User: A tryptophan sits in one strand of the site on my target, a NinX family phage protein from Burkholderiaceae. How does my 66-residue minibinder meet it?

Target: MKVTELIGPLLDYWVARATRIEDVVSIQKSVLGVEACYLLDTEDNTWRLFCPSVRWADGGPIIARFAIAIWRGEGRWLAILPGSNGGAYSGGDDYIDARGYDCYAGATPLIAAMRAYVASKFGESVDDSETQR

Starting binder: MSIAEKIEHNTMTLEAMQKAFADGEPSLFALILKGGETWLVRVKKSEEAKYARYFKREIRELEAQQ

Predicted complex (target, then binder):
Amino acid sequence: MKVTELIGPLLDYWVARATRIEDVVSIQKSVLGVEACYLLDTEDNTWRLFCPSVRWADGGPIIARFAIAIWRGEGRWLAILPGSNGGAYSGGDDYIDARGYDCYAGATPLIAAMRAYVASKFGESVDDSETQR
Amino acid sequence: MSIAEKIEHNTMTLEAMQKAFADGEPSLFALILKGGETWLVRVKKSEEAKYARYFKREIRELEAQQ
Repeated sequence: MKVTELIGPLLDYWVARATRIEDVVSIQKSVLGVEACYLLDTEDNTWRLFCPSVRWADGGPIIARFAIAIWRGEGRWLAILPGSNGGAYSGGDDYIDARGYDCYAGATPLIAAMRAYVASKFGESVDDSETQR
Repeated sequence: MSIAEKIEHNTMTLEAMQKAFADGEPSLFALILKGGETWLVRVKKSEEAKYARYFKREIRELEAQQ
């Protein structure tokens, strides 16, 4: 599956995988039919909701830790990690060329940023046969 | 979430839990609103009465706040 197609719980799952939380992340459906990504809280042996592509409380720390650049261009949100394009936005004549280099788009800033983060760890594609159900 | 939305959530969860167990499910996942967070818990059929009391109490307490 292409990273540009990741959305919702599947995007959140791969964000968790990008942090190398392999055995403590799961996508589950509640009795109300709501599907979401959960992280195991080992202190309480309970599962906490993890929605970095929806909740700033979950996604904001990731954006800050990895200095993810986010901007609005051509009617969409765009994101890139530092060093992705050899300093395309860090040069002396500070400007950003988002066209075709390691930048990722989304309908929201969080979606764009989380896609860029996942791609920074796994490249342009992930194997969706590895998702836990 | 507003108080009204929390009441609706707890009411829907209680009803869905009771229906699922009546339909023969041995266990299910329920969402608990606690401490400003959302928690996923597995509920066994044997625990239905315990969680039914929990959701009913939460609904009553929330209704008292309206």

Reply: Every structure and effect here is computed, with nothing measured in a lab. On the binder's second strand, L40 and T38 form backbone hydrogen bonds with that tryptophan, target W47, and with target L49, respectively. On its first strand, F29 pairs with the backbone of target V31, a loop residue that binder A16 and L28 also rest against. This design is our first baseline.

User: Would L40->E make the binder better?

Reply: Probably not; it looks worse. Binder L40 lies against target Q28, Y38 and W47, whereas the mutant has no reliable placement. A charged group is probably costly to bury beside those rings.

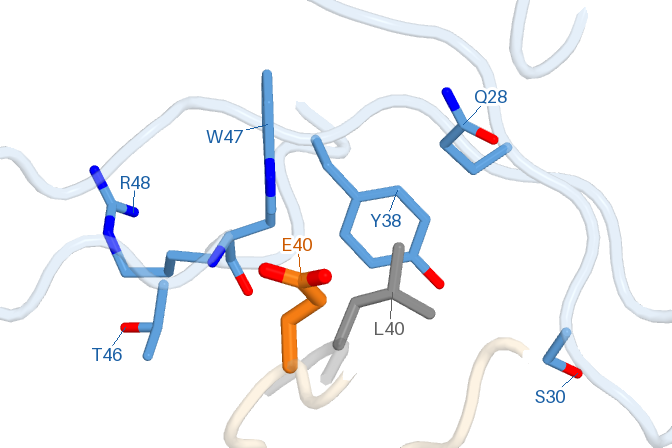
L40->E is overlaid on the earlier pose near target Q28, Y38 and W47, with the old side chain gray, the new one orange and target residues blue. These views use one predicted model apiece and draw its polar contacts as dashes; the discussion ignores those that don't recur across predictions.

User: How does L31->I/L40->I affect recognition of the target?

Reply: Predicted recognition improves, making this the baseline. Binder position 31, on the first strand, keeps target S30 and trades Y38 for V34. Position 40 keeps target Y38 and W47 and trades Q28 for S30. Binder M12 also gains target L32, and binder W39 gains target T46. This mutant alone cannot divide the credit between the swaps.

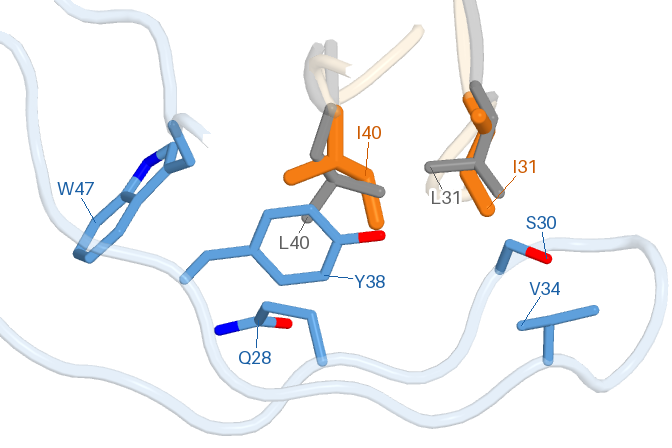
L31->I/L40->I is shown with target Q28, S30, V34, Y38 and W47.

User: Would I40->L be considered an affinity-maturing change?

Reply: No, it sharply erodes predicted affinity. Binder I40's contacts with target S30, Y38 and W47 give way to an uncertain pose. Isoleucine therefore seems important, at least alongside binder I31, perhaps because branching near the backbone suits a strand.

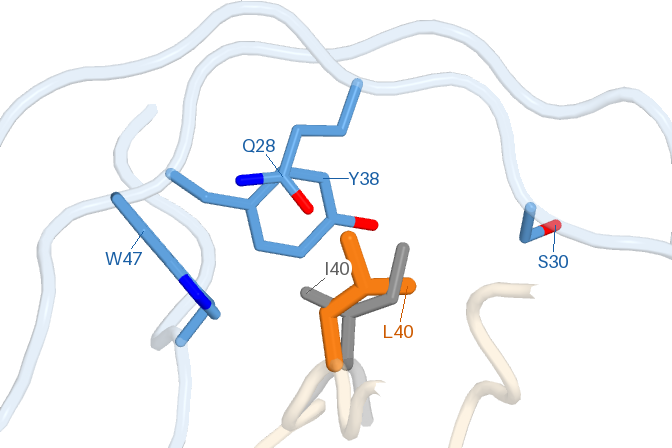
I40->L appears among target Q28, S30, Y38 and W47.

User: Would E37->I improve the binder?

Reply: Probably not; it looks worse, with no dependable pose. Binder E37, on the second strand, only grazes target R48 in the baseline, though it forms a salt bridge with target R55 in the starting design. A negative charge plausibly suits these arginines.

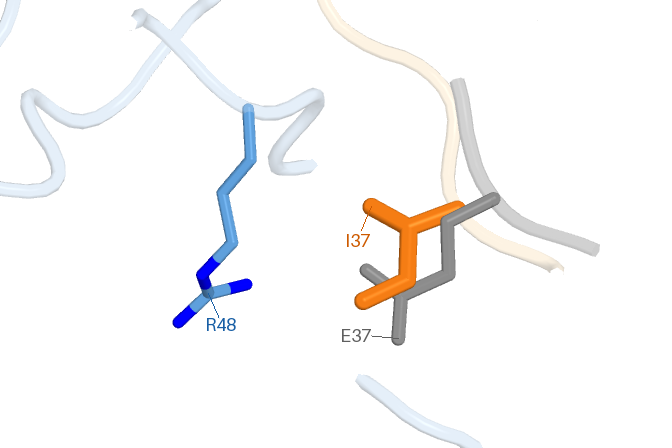
E37->I is shown beside target R48.

User: What does M17->Q do to recognition?

Reply: Predicted recognition suffers greatly. Binder M17, in the first helix, just brushes target V31, and the mutant cannot be placed with confidence. So faint a contact does not explain so large a loss.

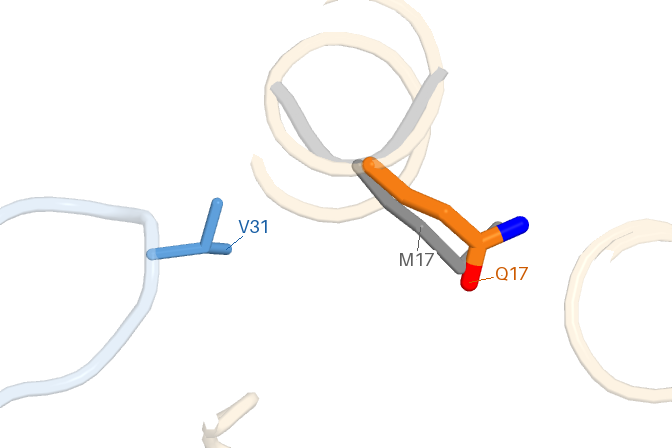
M17->Q is laid onto the earlier pose beside target V31.

User: Does I31->E mature affinity?

Reply: Yes, predicted affinity rises, and the swap joins the baseline. Binder I31 touches target S30 and V34; glutamate gives up V34 but adds a hydrogen bond to S30. Binder H9 also gains target L32. A polar partner seems to suit the serine's hydroxyl.

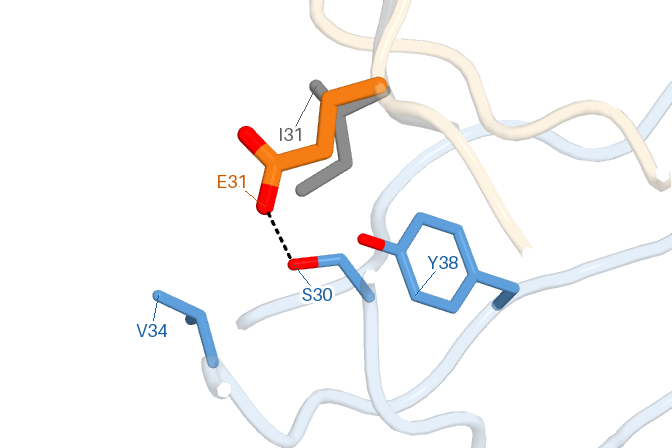
I31->E appears with target S30, V34 and Y38.

User: Would E31->F/W39->F make a better binder?

Reply: Probably not; it looks far worse, and no trustworthy pose emerges. Phenylalanine cannot supply binder E31's hydrogen bond to target S30, and it offers less surface than binder W39, which spans target T46, W47 and R48 from the second strand. Either swap could be responsible.

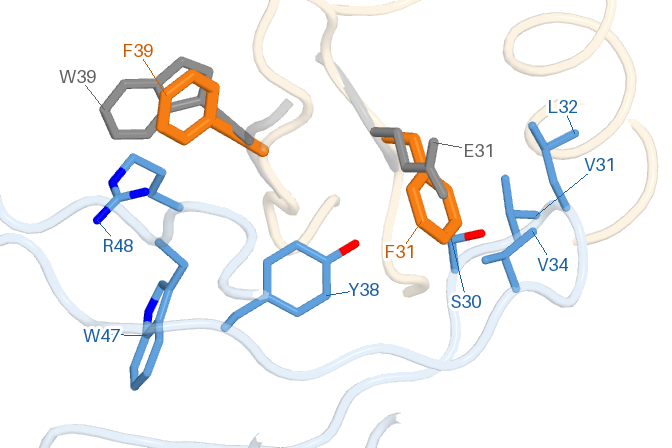
E31->F/W39->F is overlaid on the earlier pose near target S30, Y38, W47 and R48.

User: How is recognition affected by M12->F/F29->E?

Reply: It is predicted to suffer badly. In the baseline, binder M12 reaches from the first helix to target L32, while binder F29 leans on target Q28 and pairs with V31. The mutant lacks a convincing pose, so the effects of added bulk and added charge cannot be separated.

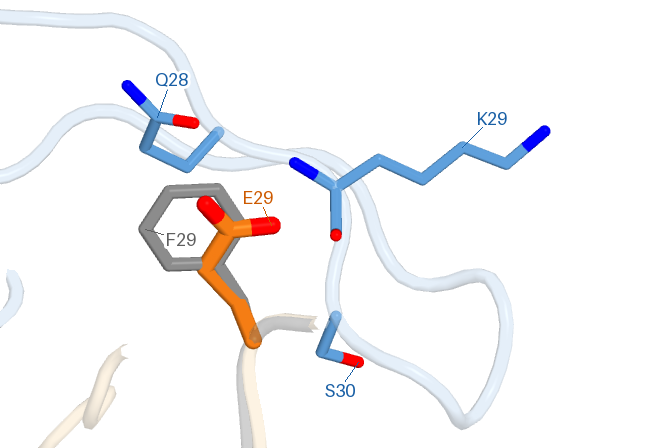
F29->E is laid onto the earlier pose by target Q28, K29 and S30.

User: Would I40->W count as affinity maturation?

Reply: No, expected affinity falls steeply. Binder I40 fits against target S30, Y38 and W47, while the tryptophan mutant finds no reliable fit. Its double ring may be too large here.

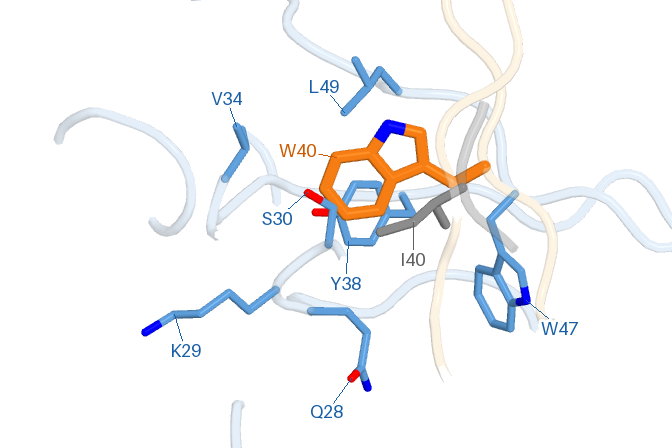
I40->W is shown amid target Q28, S30, Y38, W47 and L49.

User: Would M17->F make the binder better?

Reply: Probably not; it looks about the same, so the baseline keeps M17. Phenylalanine turns a glancing touch on target V31 into fuller packing, without evident benefit.

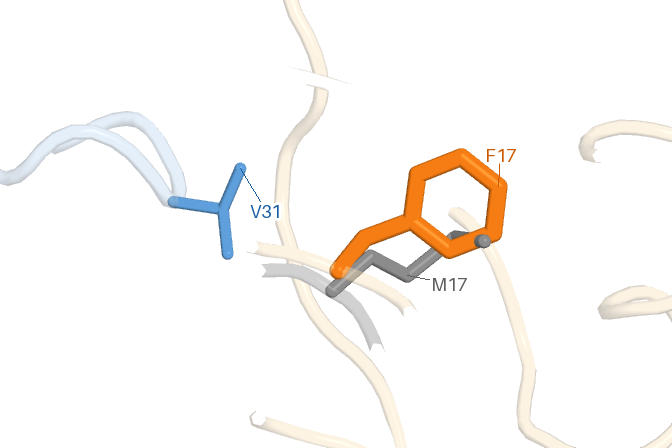
M17->F appears next to target V31.

User: What is the effect of F29->T on recognition?

Reply: Modelled recognition suffers severely. Threonine keeps the backbone bond to target V31 but sits against S30 instead of Q28, while binder I40 shifts from target S30 to Q28. Evidently the backbone pairing alone is not enough, though these exchanges do not clearly explain the size of the drop.

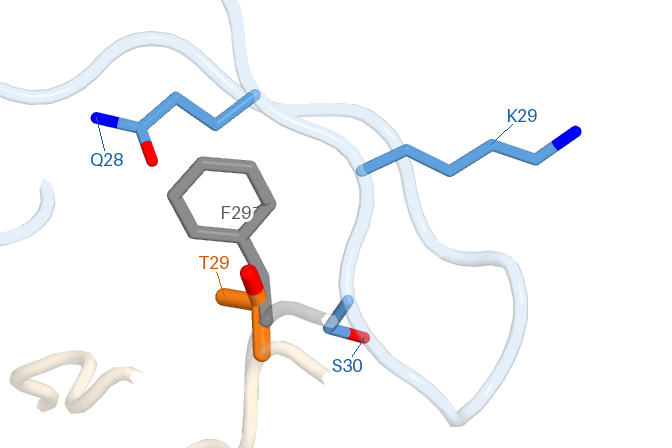
F29->T is shown with target Q28, K29 and S30.

User: Is M17->F/E31->F an affinity-maturing change?

Reply: No, it greatly erodes computed affinity and leaves the pose unresolved. Since M17->F alone is tolerated beside target V31, suspicion falls on E31->F, which removes the hydrogen bond to target S30 and puts a bulky ring in its place.

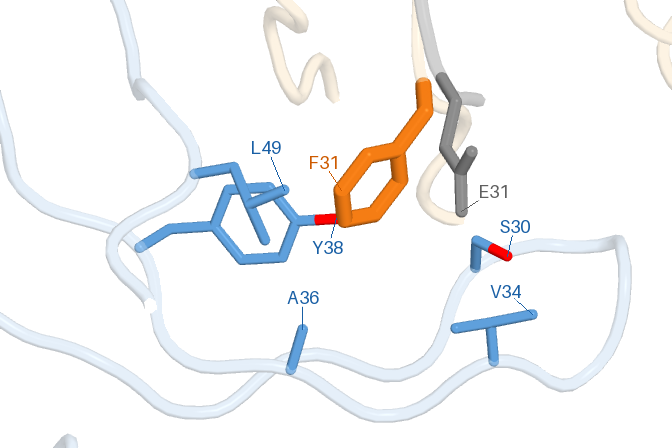
E31->F is overlaid on the earlier pose near target S30, V34 and Y38.

User: Would A20->I/I40->L improve the binder?

Reply: Probably not; it looks much worse. In the binder's first helix, I20 presses on target V31, which alanine hardly reaches. Binder L40 gains target Q28 and keeps its backbone bond to W47, but stops packing against that tryptophan. This fits the earlier loss with I40->L, although A20->I may contribute.

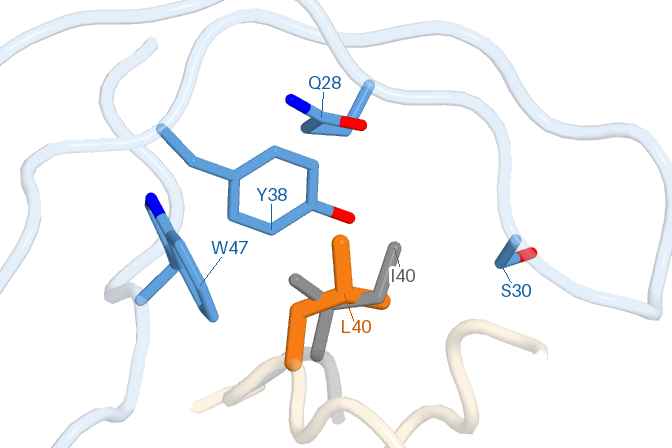
I40->L is drawn with target Q28, S30, Y38 and W47.

User: How does A16->G change recognition?

Reply: Predicted recognition suffers. Binder A16, in the first helix, sets its methyl group against target V31, and glycine leaves hardly any contact. Glycine may also loosen the helix.

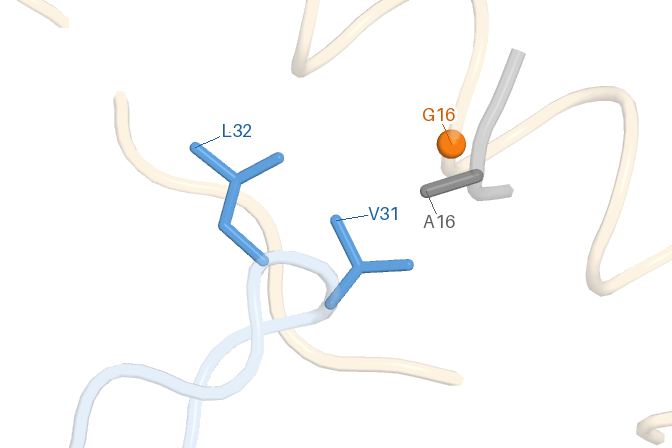
A16->G appears beside target V31 and L32.

User: Would M17->R mature affinity?

Reply: No, predicted affinity drops heavily, with no credible pose. Binder M17 only skims target V31, yet glutamine and arginine both fare badly where phenylalanine is tolerated. The position seems to need a hydrophobic side chain, possibly to support the binder's own fold.

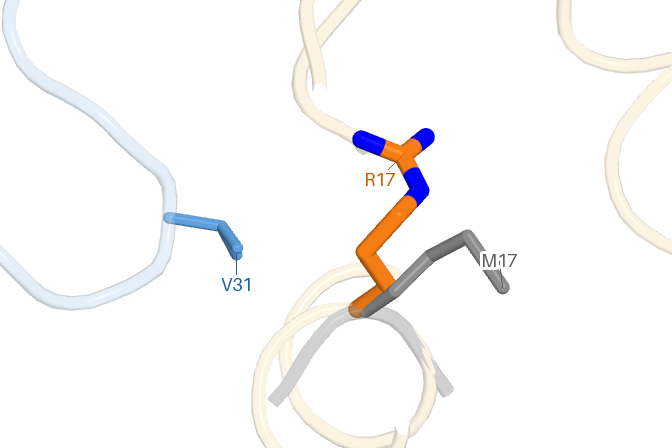
M17->R is laid onto the earlier pose next to target V31.

User: Would F29->N make the binder better?

Reply: Probably, yes, and by a wide margin, so this becomes the baseline. Asparagine gives up packing on target Q28, keeps the pairing with V31 and adds a hydrogen bond to the backbone of target K29. Binder E31 moves its hydrogen bond from target S30 to Y38, and binder I40 gains target Q28. Given the result with threonine, the gain probably reflects the amide's reach and geometry more than polarity alone.

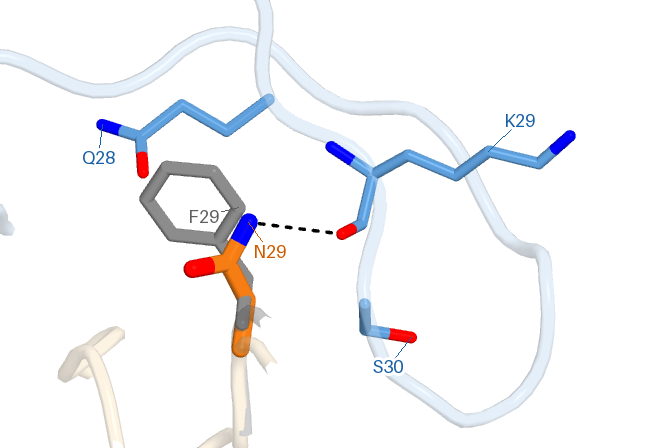
F29->N is shown with target Q28, K29 and S30.

User: Which design comes out best, and what does this target want?

Reply: The best carries F29->N/L31->E/L40->I. It is predicted to bind far better than the start, with a confidently modelled interface.

Final binder: MSIAEKIEHNTMTLEAMQKAFADGEPSLNAEILKGGETWIVRVKKSEEAKYARYFKREIRELEAQQ

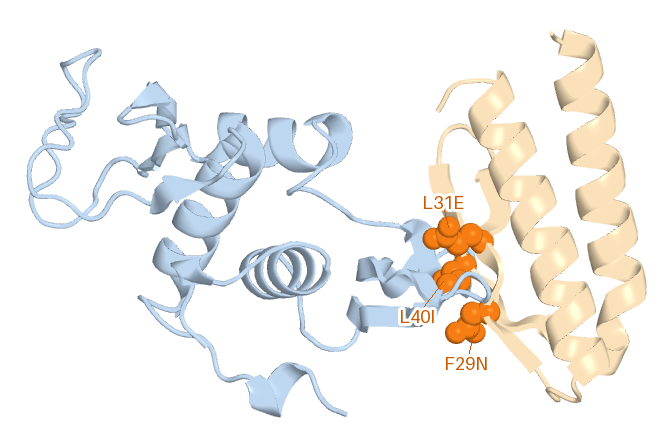
The whole complex shows the target in pale blue and the binder in pale orange, with side chains that differ from the start as orange spheres.

The predictions favor two binder strands that bond to the target's backbone, with positions 29, 38 and 40 meeting target V31, L49 and W47, respectively. The first strand does best with particular polar side chains: asparagine at 29 for the backbone of target K29, and glutamate at 31 for target S30 and Y38. The second does best with isoleucine at 40, against target Y38 and W47, and glutamate at 37, near target R48 and R55. Binder W39 covers target T46 through R48, though it is never swapped alone.

Around target V31 and L32, binder H9, M12, A16 and L28 supply the packing, and nearby position 17 prefers methionine or phenylalanine. In the binder, the predictions argue against glycine at 16, polar or charged residues at 17, threonine at 29, isoleucine at 37, probably phenylalanine at 31, and replacing I40 with glutamate, tryptophan or even leucine.